# Pairing with a Charged Strand: A Minibinder Problem Set

How does a small protein hold on to a surface that is part bare strand, part grease and part charge? The target is a bacterial dTDP-glucose 4,6-dehydratase, an enzyme that helps make the sugar nucleotide used for rhamnose. Its site offers a strand whose backbone can pair with another strand, oily side chains around it, and several arginines close to acidic residues. A binder must satisfy the backbone, cover the grease and match the charges all at once. The structures here are predicted, and each binding verdict is computed from their interfaces; nothing is measured.

Target sequence: MEFVRKYGLDARIVRIFNTYGPRTDPADGRVVPNFVLRALRGEPLVIYGDGRQTRSLCYVSDMVRGLRLAMERDGLAGEVINLGNPDERSILELARLILELTGSPSTITFAPPRPDDPVRRCPDIAKARRLLGWEPAVSLLDGLRLTIAYFAETLDHAPAAGE

Starting binder sequence: MARRRRRLSEEQFEALKELAAENFDDESDESPGILRLPGGAILMIIADDEARVYRLRLYPGDFDIDDPDMEELHESSSLEAIFEALRRFLDRR

Co-folded model of the target and the binder:
Amino acid sequence: MEFVRKYGLDARIVRIFNTYGPRTDPADGRVVPNFVLRALRGEPLVIYGDGRQTRSLCYVSDMVRGLRLAMERDGLAGEVINLGNPDERSILELARLILELTGSPSTITFAPPRPDDPVRRCPDIAKARRLLGWEPAVSLLDGLRLTIAYFAETLDHAPAAGE
Amino acid sequence: MARRRRRLSEEQFEALKELAAENFDDESDESPGILRLPGGAILMIIADDEARVYRLRLYPGDFDIDDPDMEELHESSSLEAIFEALRRFLDRR
């Protein structure tokens, strides 16, 4: 019974920050799919609080590319690497941009703030830049266009389900 | 296509558990721990920050971003149970 020196263990941790896009499982980007779907349905976009809270949103293709680099690259044993987009946008800015891009007649409404809603979450991605040569490449504008196109097509082809 | 499973020392398991546990926090949405194995397989520990549920996943070859072959080896609210499952997988049974 013998174990190879380097332990044969090549472990790293990836911390995934707010991710959005057509599929949403790894990063729920709850605000983006909610606002997009409501805008496409002509329903009001609901902001909890005054909308000055921010999110740092990373498009899913950038996140997958970063994760692939973190899995493939040698020399990362014991590293913890943040993946995300440090471009902060307020929830109000996000809502307005989605209404503009969808051409939706939806209104913006406000509800009382949630007690646990984070004010901001902005990843420091300096390590990802240094160790992976990675940074997000998809702008919020372009990522939202792609996300909206996906949900619009999905709604057009969905069965007549009462949602 | 040789499978390579190696027993881990207690110190290695403690270090791996500590690395994974230090990254379960509410600052990120998800904190996958990625263990690269000899032969190209990948073991991944996924931590869900809301439910504090952990998942142990096996990717039998290099990760395929479009269509990964993945097997869910274990799921538990206990990180200890995840590491016991990991140990069993790495040990020959």

In the starting model, binder strand 1 pairs backbone to backbone with the target at D10, R12, V14 and I16. Binder helix 1 covers the target's Y7, L9, A11 and I13, while binder residues I42, M44 and F63 pack against the target's M71. Each design below is compared with the parent, the best design so far, which at first is this starting binder.

## 1. E27L

Q: Binder residue 27 lies in the loop just before strand 1. What happens when its acid becomes a leucine of similar size?

A: E27L is strongly disfavored by the calculation, and the parent stays as it is. In the parent, E27 forms a salt bridge with the target's R15. The new model is too uncertain to show what L27 touches. A likely reason is charge: leucine has nothing to offer an arginine.

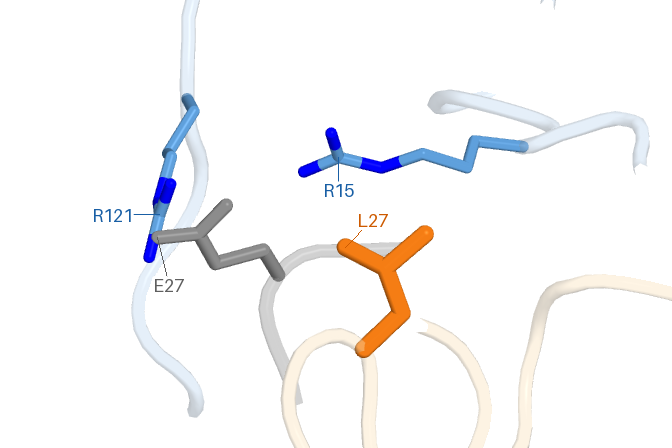
Close-up of E27L near the target's R15 and R121, with the old side chain gray, the new one orange and the target's residues blue. Here and below, any dashes link polar atoms that lie close in one sampled model; the text counts only contacts that most of the models share.

## 2. Q12E and E30D

Q: One substitution gives helix 1 a negative charge, and the other shortens an acid on strand 1. How does the pair fare?

A: Together they are predicted to weaken binding, so neither is kept. The parent's Q12 packs against the target's Y7 and L9, and its E30 pairs with the backbone of I16 while also packing on it. No dependable contacts can be read from the new model, and the pair alone cannot say which substitution does the harm.

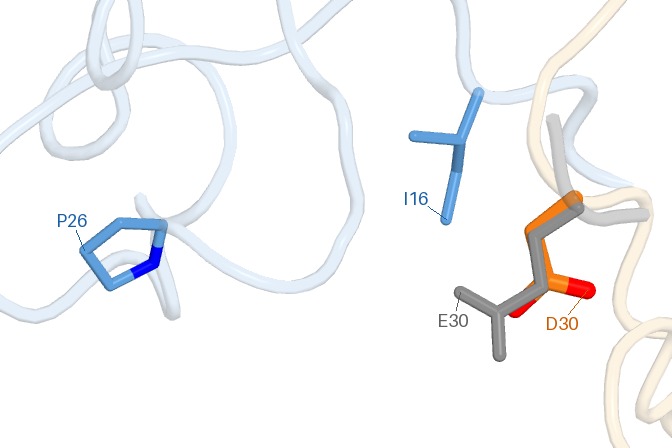
Close-up of E30D, with the target's I16 and P26 drawn.

## 3. E27D and I34V

Q: Both substitutions are conservative: a shorter acid in the loop, and a slimmer oily residue on strand 1. Does the parent tolerate them?

A: The pair is predicted to be deleterious, and the parent is retained. Before the change, E27 bridges to the target's R15, while I34 pairs with the backbone of R12 and packs against it. The new pose is not settled enough to compare, so the cause stays open.

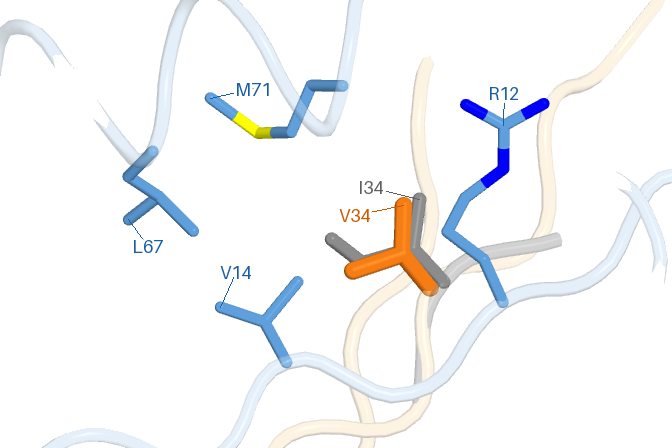
Close-up of I34V, with the target's R12, V14, L67 and M71 drawn.

## 4. E50F

Q: Residue 50 is in a binder loop away from strand 1. What does an aromatic ring do there in place of an acid?

A: E50F is predicted to strengthen binding and is carried forward into the parent. E50 has no steady partner on the target, whereas F50 packs against the target's D28. Removing a negative charge that would sit near this aspartate may help. One contact is given up elsewhere, between the binder's Q12 and the target's Y7.

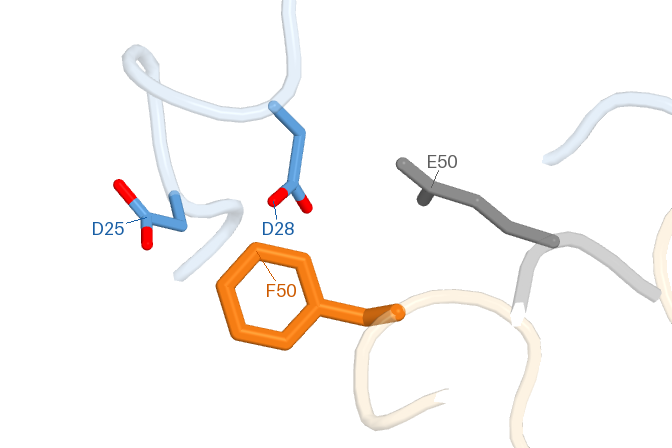
Close-up of E50F near the target's D25 and D28, with the old binder laid onto the new pose.

## 5. S31D

Q: S31 is a small polar residue in the middle of strand 1. Can it become an aspartate?

A: The calculation disfavors S31D by a wide margin, and the parent is unchanged. S31 makes only slight contact with the target's V14 and R15. An acid near R15 might look attractive, yet the model with D31 has no reliable pose. The contacts therefore do not explain the loss; they show only that a nearby arginine does not guarantee a gain.

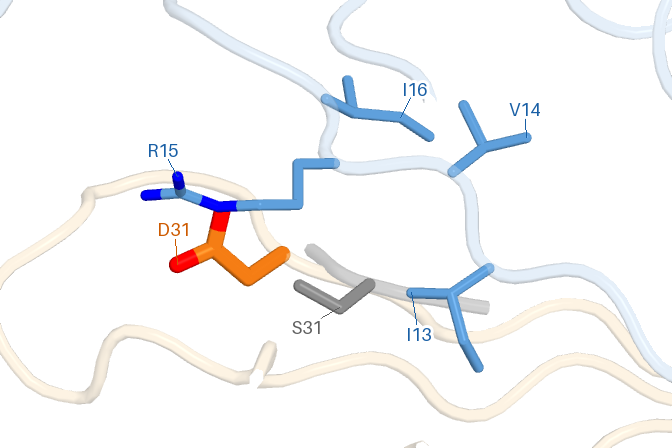
Close-up of S31D, with the target's I13, V14, R15 and I16 drawn.

## 6. P32Y

Q: Also on strand 1, a proline gives way to a large aromatic residue. What is the effect?

A: P32Y is favored by the calculation, and Y32 joins the parent. Both residues keep the backbone pairing with the target's V14. P32 packs on V14 and I16; Y32 packs on I16 and reaches L67 as well. The larger ring plausibly covers more of the oily surface. In helix 1, Q12 now touches the target's Y7 and L19 touches V4, while A15 loses Y7.

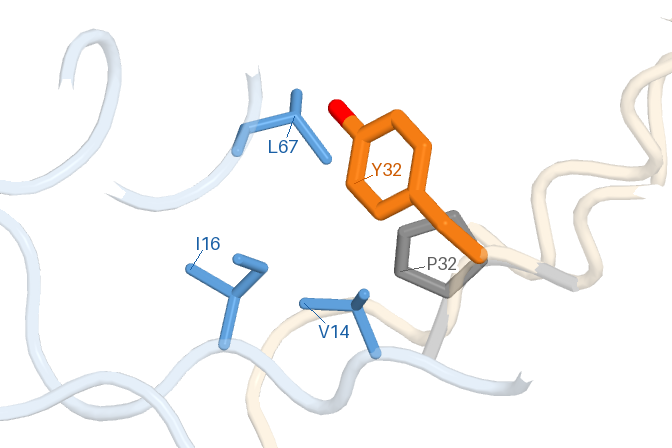
Close-up of P32Y, with the target's V14, I16 and L67 drawn.

## 7. E30D

Q: Here the strand 1 acid is shortened by itself, in the parent that carries F50 and Y32. Does one carbon matter?

A: E30D is predicted to be neutral, and E30 is kept. Glutamate and aspartate alike pair with the backbone of the target's I16 and pack on its side chain. With charge and contacts both preserved, a similar result is unsurprising. It also suggests that E30D alone may not account for the loss in design 2, though the parent was different there.

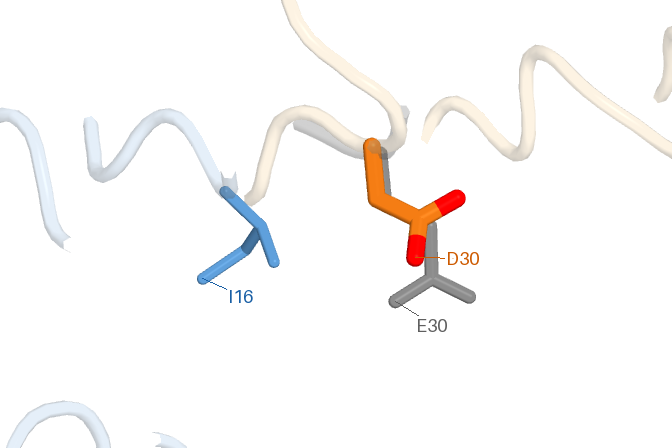
Close-up of E30D, with the target's I16 drawn.

## 8. I34Y

Q: Strand 1 already carries a tyrosine at 32. Does another at 34 suit the site?

A: This substitution is predicted to weaken binding, and I34 remains. The local contacts actually grow: I34 packs on the target's R12 and M71, while Y34 adds A70 and side-chain hydrogen bonds to the backbone of A70 and M71. Helix 1 and the loop before it change too, as L8 loses the target's L9, and E11 and Q12 both lose Y7. Perhaps the bulkier ring costs more there than it gains at its own position.

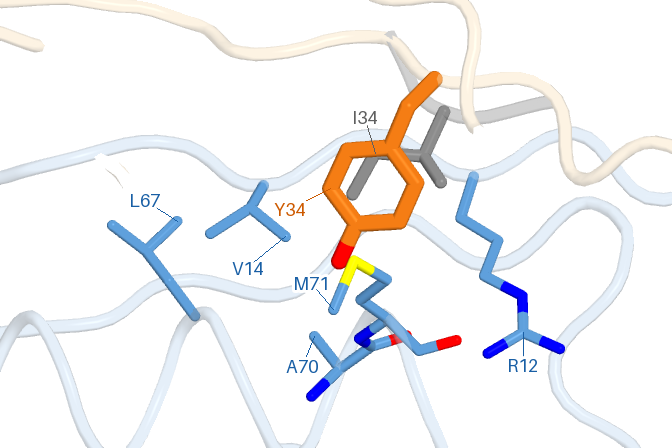
Close-up of I34Y, with the target's R12, V14, L67, A70 and M71 drawn.

## 9. D26P and I34V

Q: A loop aspartate becomes proline while I34 is trimmed to valine. What does the calculation make of the two together?

A: It sees no real change, so the parent stands. Residue 26 has no steady target contact before or after. V34 keeps the backbone pairing with the target's R12 and still packs on R12 and M71, as a similar oily side chain might. In this parent, then, valine at 34 is tolerated alongside P26.

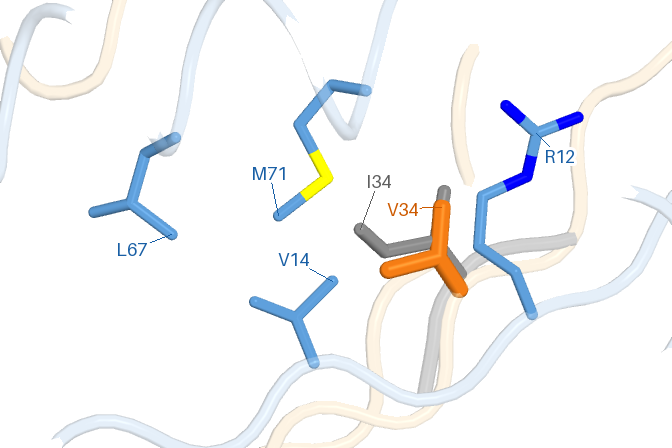
Close-up of I34V, with the target's R12, V14, L67 and M71 drawn.

## 10. Q12G

Q: Q12 sits on the face of helix 1 that meets the target. How much depends on its side chain?

A: Rather little, it seems, for Q12G is predicted to be neutral and is not adopted. Q12 packs on the target's Y7 and L9, and its side chain hydrogen-bonds to the backbone of Y7. G12 has no side chain to do this and makes only slight contact with either residue. The contacts predict a loss that the calculation does not show.

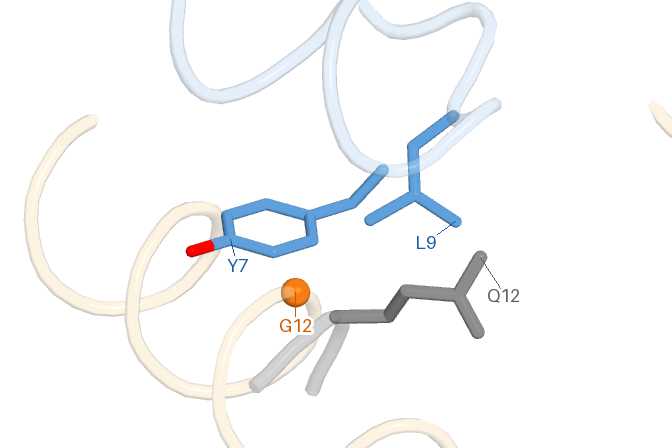
Close-up of Q12G, with the target's Y7 and L9 drawn.

## 11. R36K and I65L

Q: One substitution swaps a positive charge for another on strand 1; the other reshapes an oily loop residue. Do they alter the outcome?

A: The pair is neutral by prediction, and the parent keeps R36 and I65. R36 pairs with the backbone of the target's D10 and forms salt bridges with D10 and D74. K36 retains the pairing and the bridge to D74, so its preserved charge may be what matters. L65 still packs on the target's L67 and also meets V64.

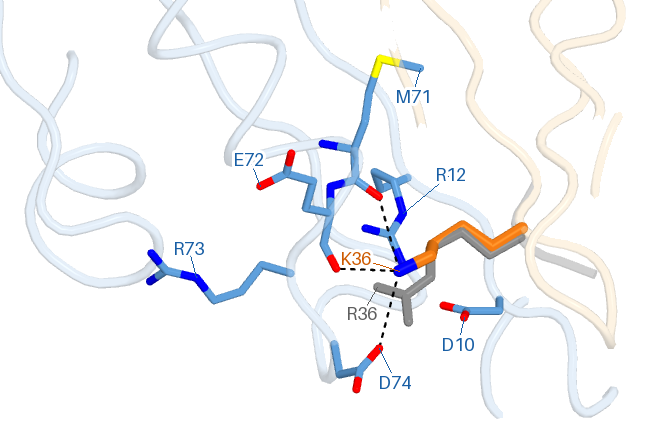
Close-up of R36K, with the target's D10, R12, M71, E72, R73 and D74 drawn.

## 12. E27D

Q: The loop acid at 27 is shortened again, this time alone. Is the longer side chain needed?

A: Not according to the calculation, which rates E27D about equal to the parent; E27 stays. In both models the backbone of residue 27 hydrogen-bonds to the target's R121. The substitution also keeps the negative charge, a plausible reason for its tolerance where leucine fared so badly in the original parent.

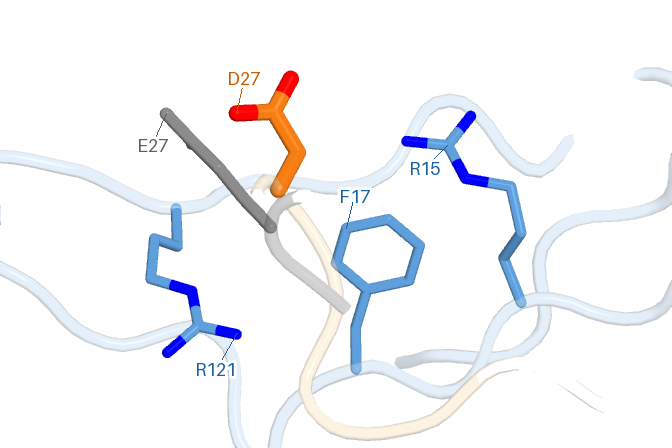
Close-up of E27D, with the target's R15, F17 and R121 drawn.

## 13. Q12E and R36E

Q: Two substitutions bring in acids, one on helix 1 and one that reverses the charge on strand 1. What follows?

A: Binding is predicted to weaken greatly, and both are dropped. R36 bridges to the target's D10 and D74; E36 keeps the backbone pairing with D10 but places like charge beside it. That repulsion is a probable contributor. E12 still packs on the target's Y7 and L9 but loses the side-chain hydrogen bond to Y7, so its share of the loss cannot be separated out.

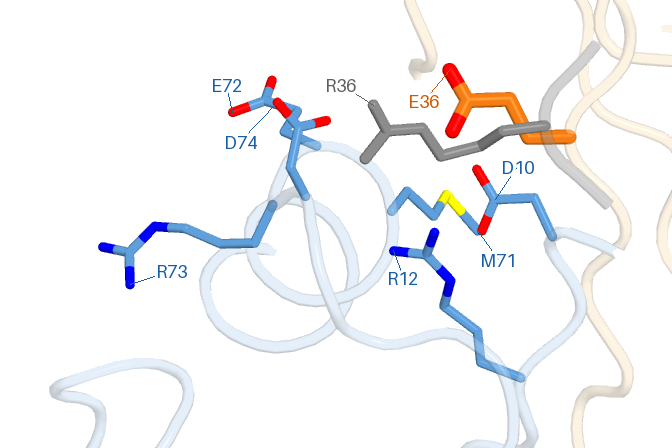
Close-up of R36E, with the target's D10, R12, M71, E72, R73 and D74 drawn.

## 14. R36M

Q: Methionine is long like arginine but uncharged. Is length enough at position 36?

A: R36M, tested alone, is disfavored by the calculation, and R36 remains. M36 still pairs with the backbone of the target's D10 and packs on D10 and R12. Gone are the salt bridges to D10 and D74 and the side-chain hydrogen bonds to the backbone of E72 and R73. The missing positive charge is the likeliest reason.

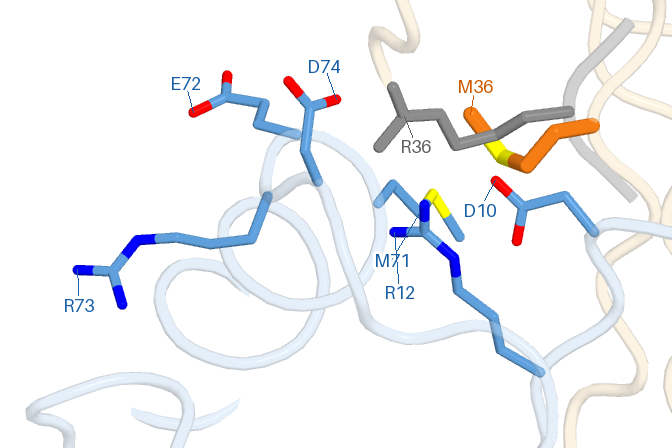
Close-up of R36M, with the target's D10, R12, M71, E72, R73 and D74 drawn.

## 15. F50Y and I65V

Q: The loop aromatic gains a hydroxyl, and the oily residue at 65 gets smaller. Does either show?

A: No change is predicted for the pair, and the parent is kept. F50 packs on the target's D28, whereas Y50 only grazes R30 and R120. V65 holds on to the target's L67 and adds V64. Both positions keep their broad chemical character, which fits a neutral result.

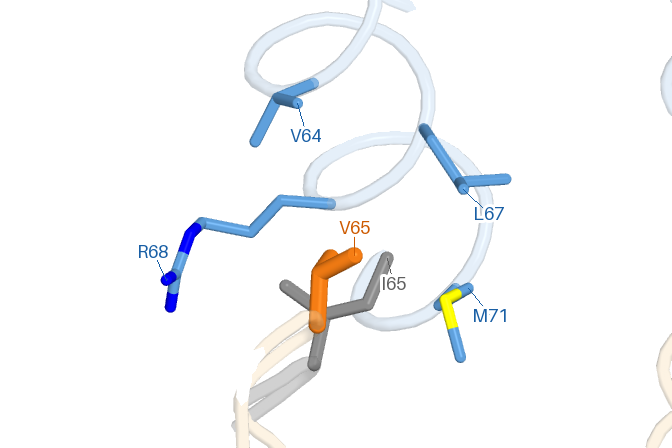
Close-up of I65V, with the target's V64, L67, R68 and M71 drawn.

## 16. F50E

Q: This substitution restores the original glutamate at 50, now with Y32 present. Is the phenylalanine missed?

A: F50E is predicted to be neutral, and F50 stays in the parent. The packing on the target's D28 disappears, and E50 makes only a faint contact with R121. Phenylalanine is predicted to help in the starting binder, yet removing it costs nothing clear here. Its value may depend on the rest of the design.

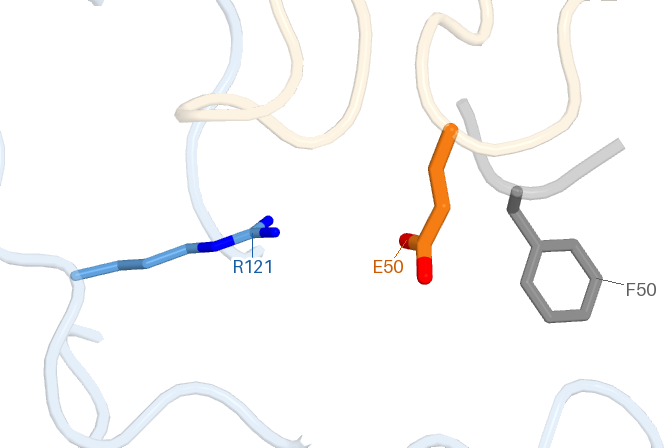
Close-up of F50E near the target's R121, with the old binder laid onto the new pose.

## 17. L19F and G33L

Q: Helix 1 gets a larger oily residue at 19, and strand 1 gets a side chain where glycine had none. How do they do together?

A: The pair is predicted to be beneficial, and both enter the parent. L19 packs on the target's V4 and I13; F19 keeps these and adds A11, R12, G78 and V80. G33 makes slight contact with R12 and I13, while L33 packs properly on I13. More oily surface on both sides of I13 probably helps, but the two contributions cannot be divided.

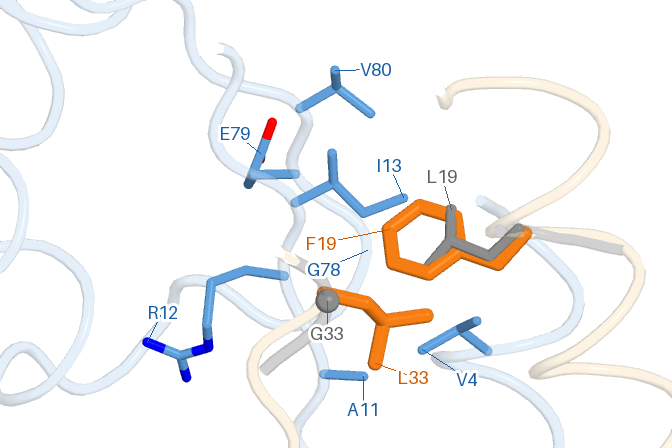
Close-up of L19F and G33L, with the target's V4, A11, R12, I13, G78, E79 and V80 drawn.

## 18. E18Q

Q: Next to F19 on helix 1, a glutamate becomes its uncharged counterpart. Does the charge count?

A: E18Q is predicted to be neutral, so E18 stays. E18 packs on the target's F3, and Q18 has no steady contact. Elsewhere, E27 loses a salt bridge with the target's R121 while the binder's D64 gains one with R68. These shifts may offset each other, though the contacts cannot prove it.

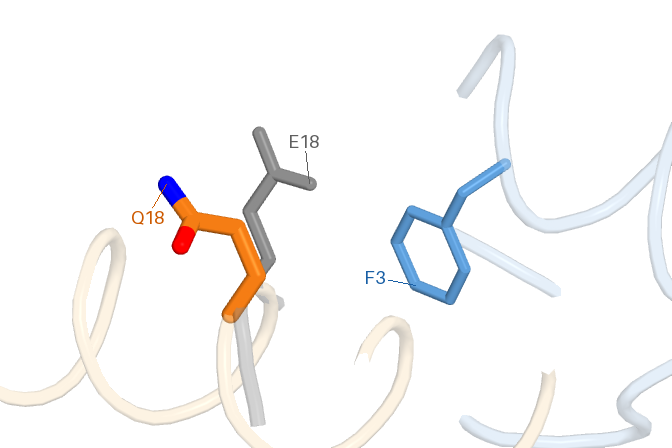
Close-up of E18Q, with the target's F3 drawn.

## The best design

The best design is the parent left by design 17, carrying F19, Y32, L33 and F50. It is predicted to bind far better than the starting binder, and its modelled interface is confident.

Best binder sequence: MARRRRRLSEEQFEALKEFAAENFDDESDESYLILRLPGGAILMIIADDFARVYRLRLYPGDFDIDDPDMEELHESSSLEAIFEALRRFLDRR

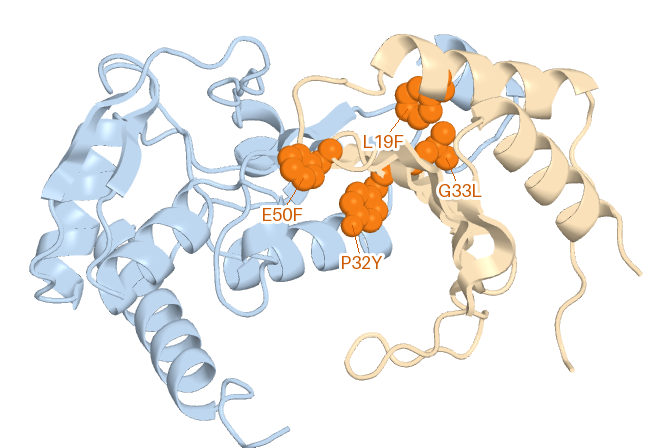
The whole complex, with the target pale blue, the binder pale orange and the side chains that differ from the start shown as orange spheres.

## What this target wants from a binder

The predictions favor a binder strand that pairs with the target's backbone from D10 to I16, which residues 29, 30, 32, 34 and 36 supply. Position 36 calls for a positive charge facing the target's D10 and D74: lysine is tolerated alongside I65L, methionine is worse, and glutamate belongs to a pair that fails badly. Position 27 favors an acid near the target's arginines, with aspartate neutral when tested alone and leucine much worse.

Oily and aromatic bulk is favored where the target is greasy, but only in certain places. Tyrosine improves on proline at 32 yet is worse than isoleucine at 34. Valine at 34 is neutral in one pair and part of a losing pair in another, so that position is best kept oily and modest in size. Phenylalanine at 19 and leucine at 33 are favored together, with their separate worth unknown. At 65, isoleucine, leucine and valine all appear to serve.

Some positions matter less or remain unclear. The acid at 30 can be shortened, and the charge at 18 can go. Phenylalanine at 50 helps in one parent and is dispensable in a later one. Glycine is tolerated at 12, while glutamate there appears only in losing pairs, so it is a risk rather than a proven fault. The clearest things to avoid are aspartate at 31, loss of the acid at 27, and loss of the positive charge at 36.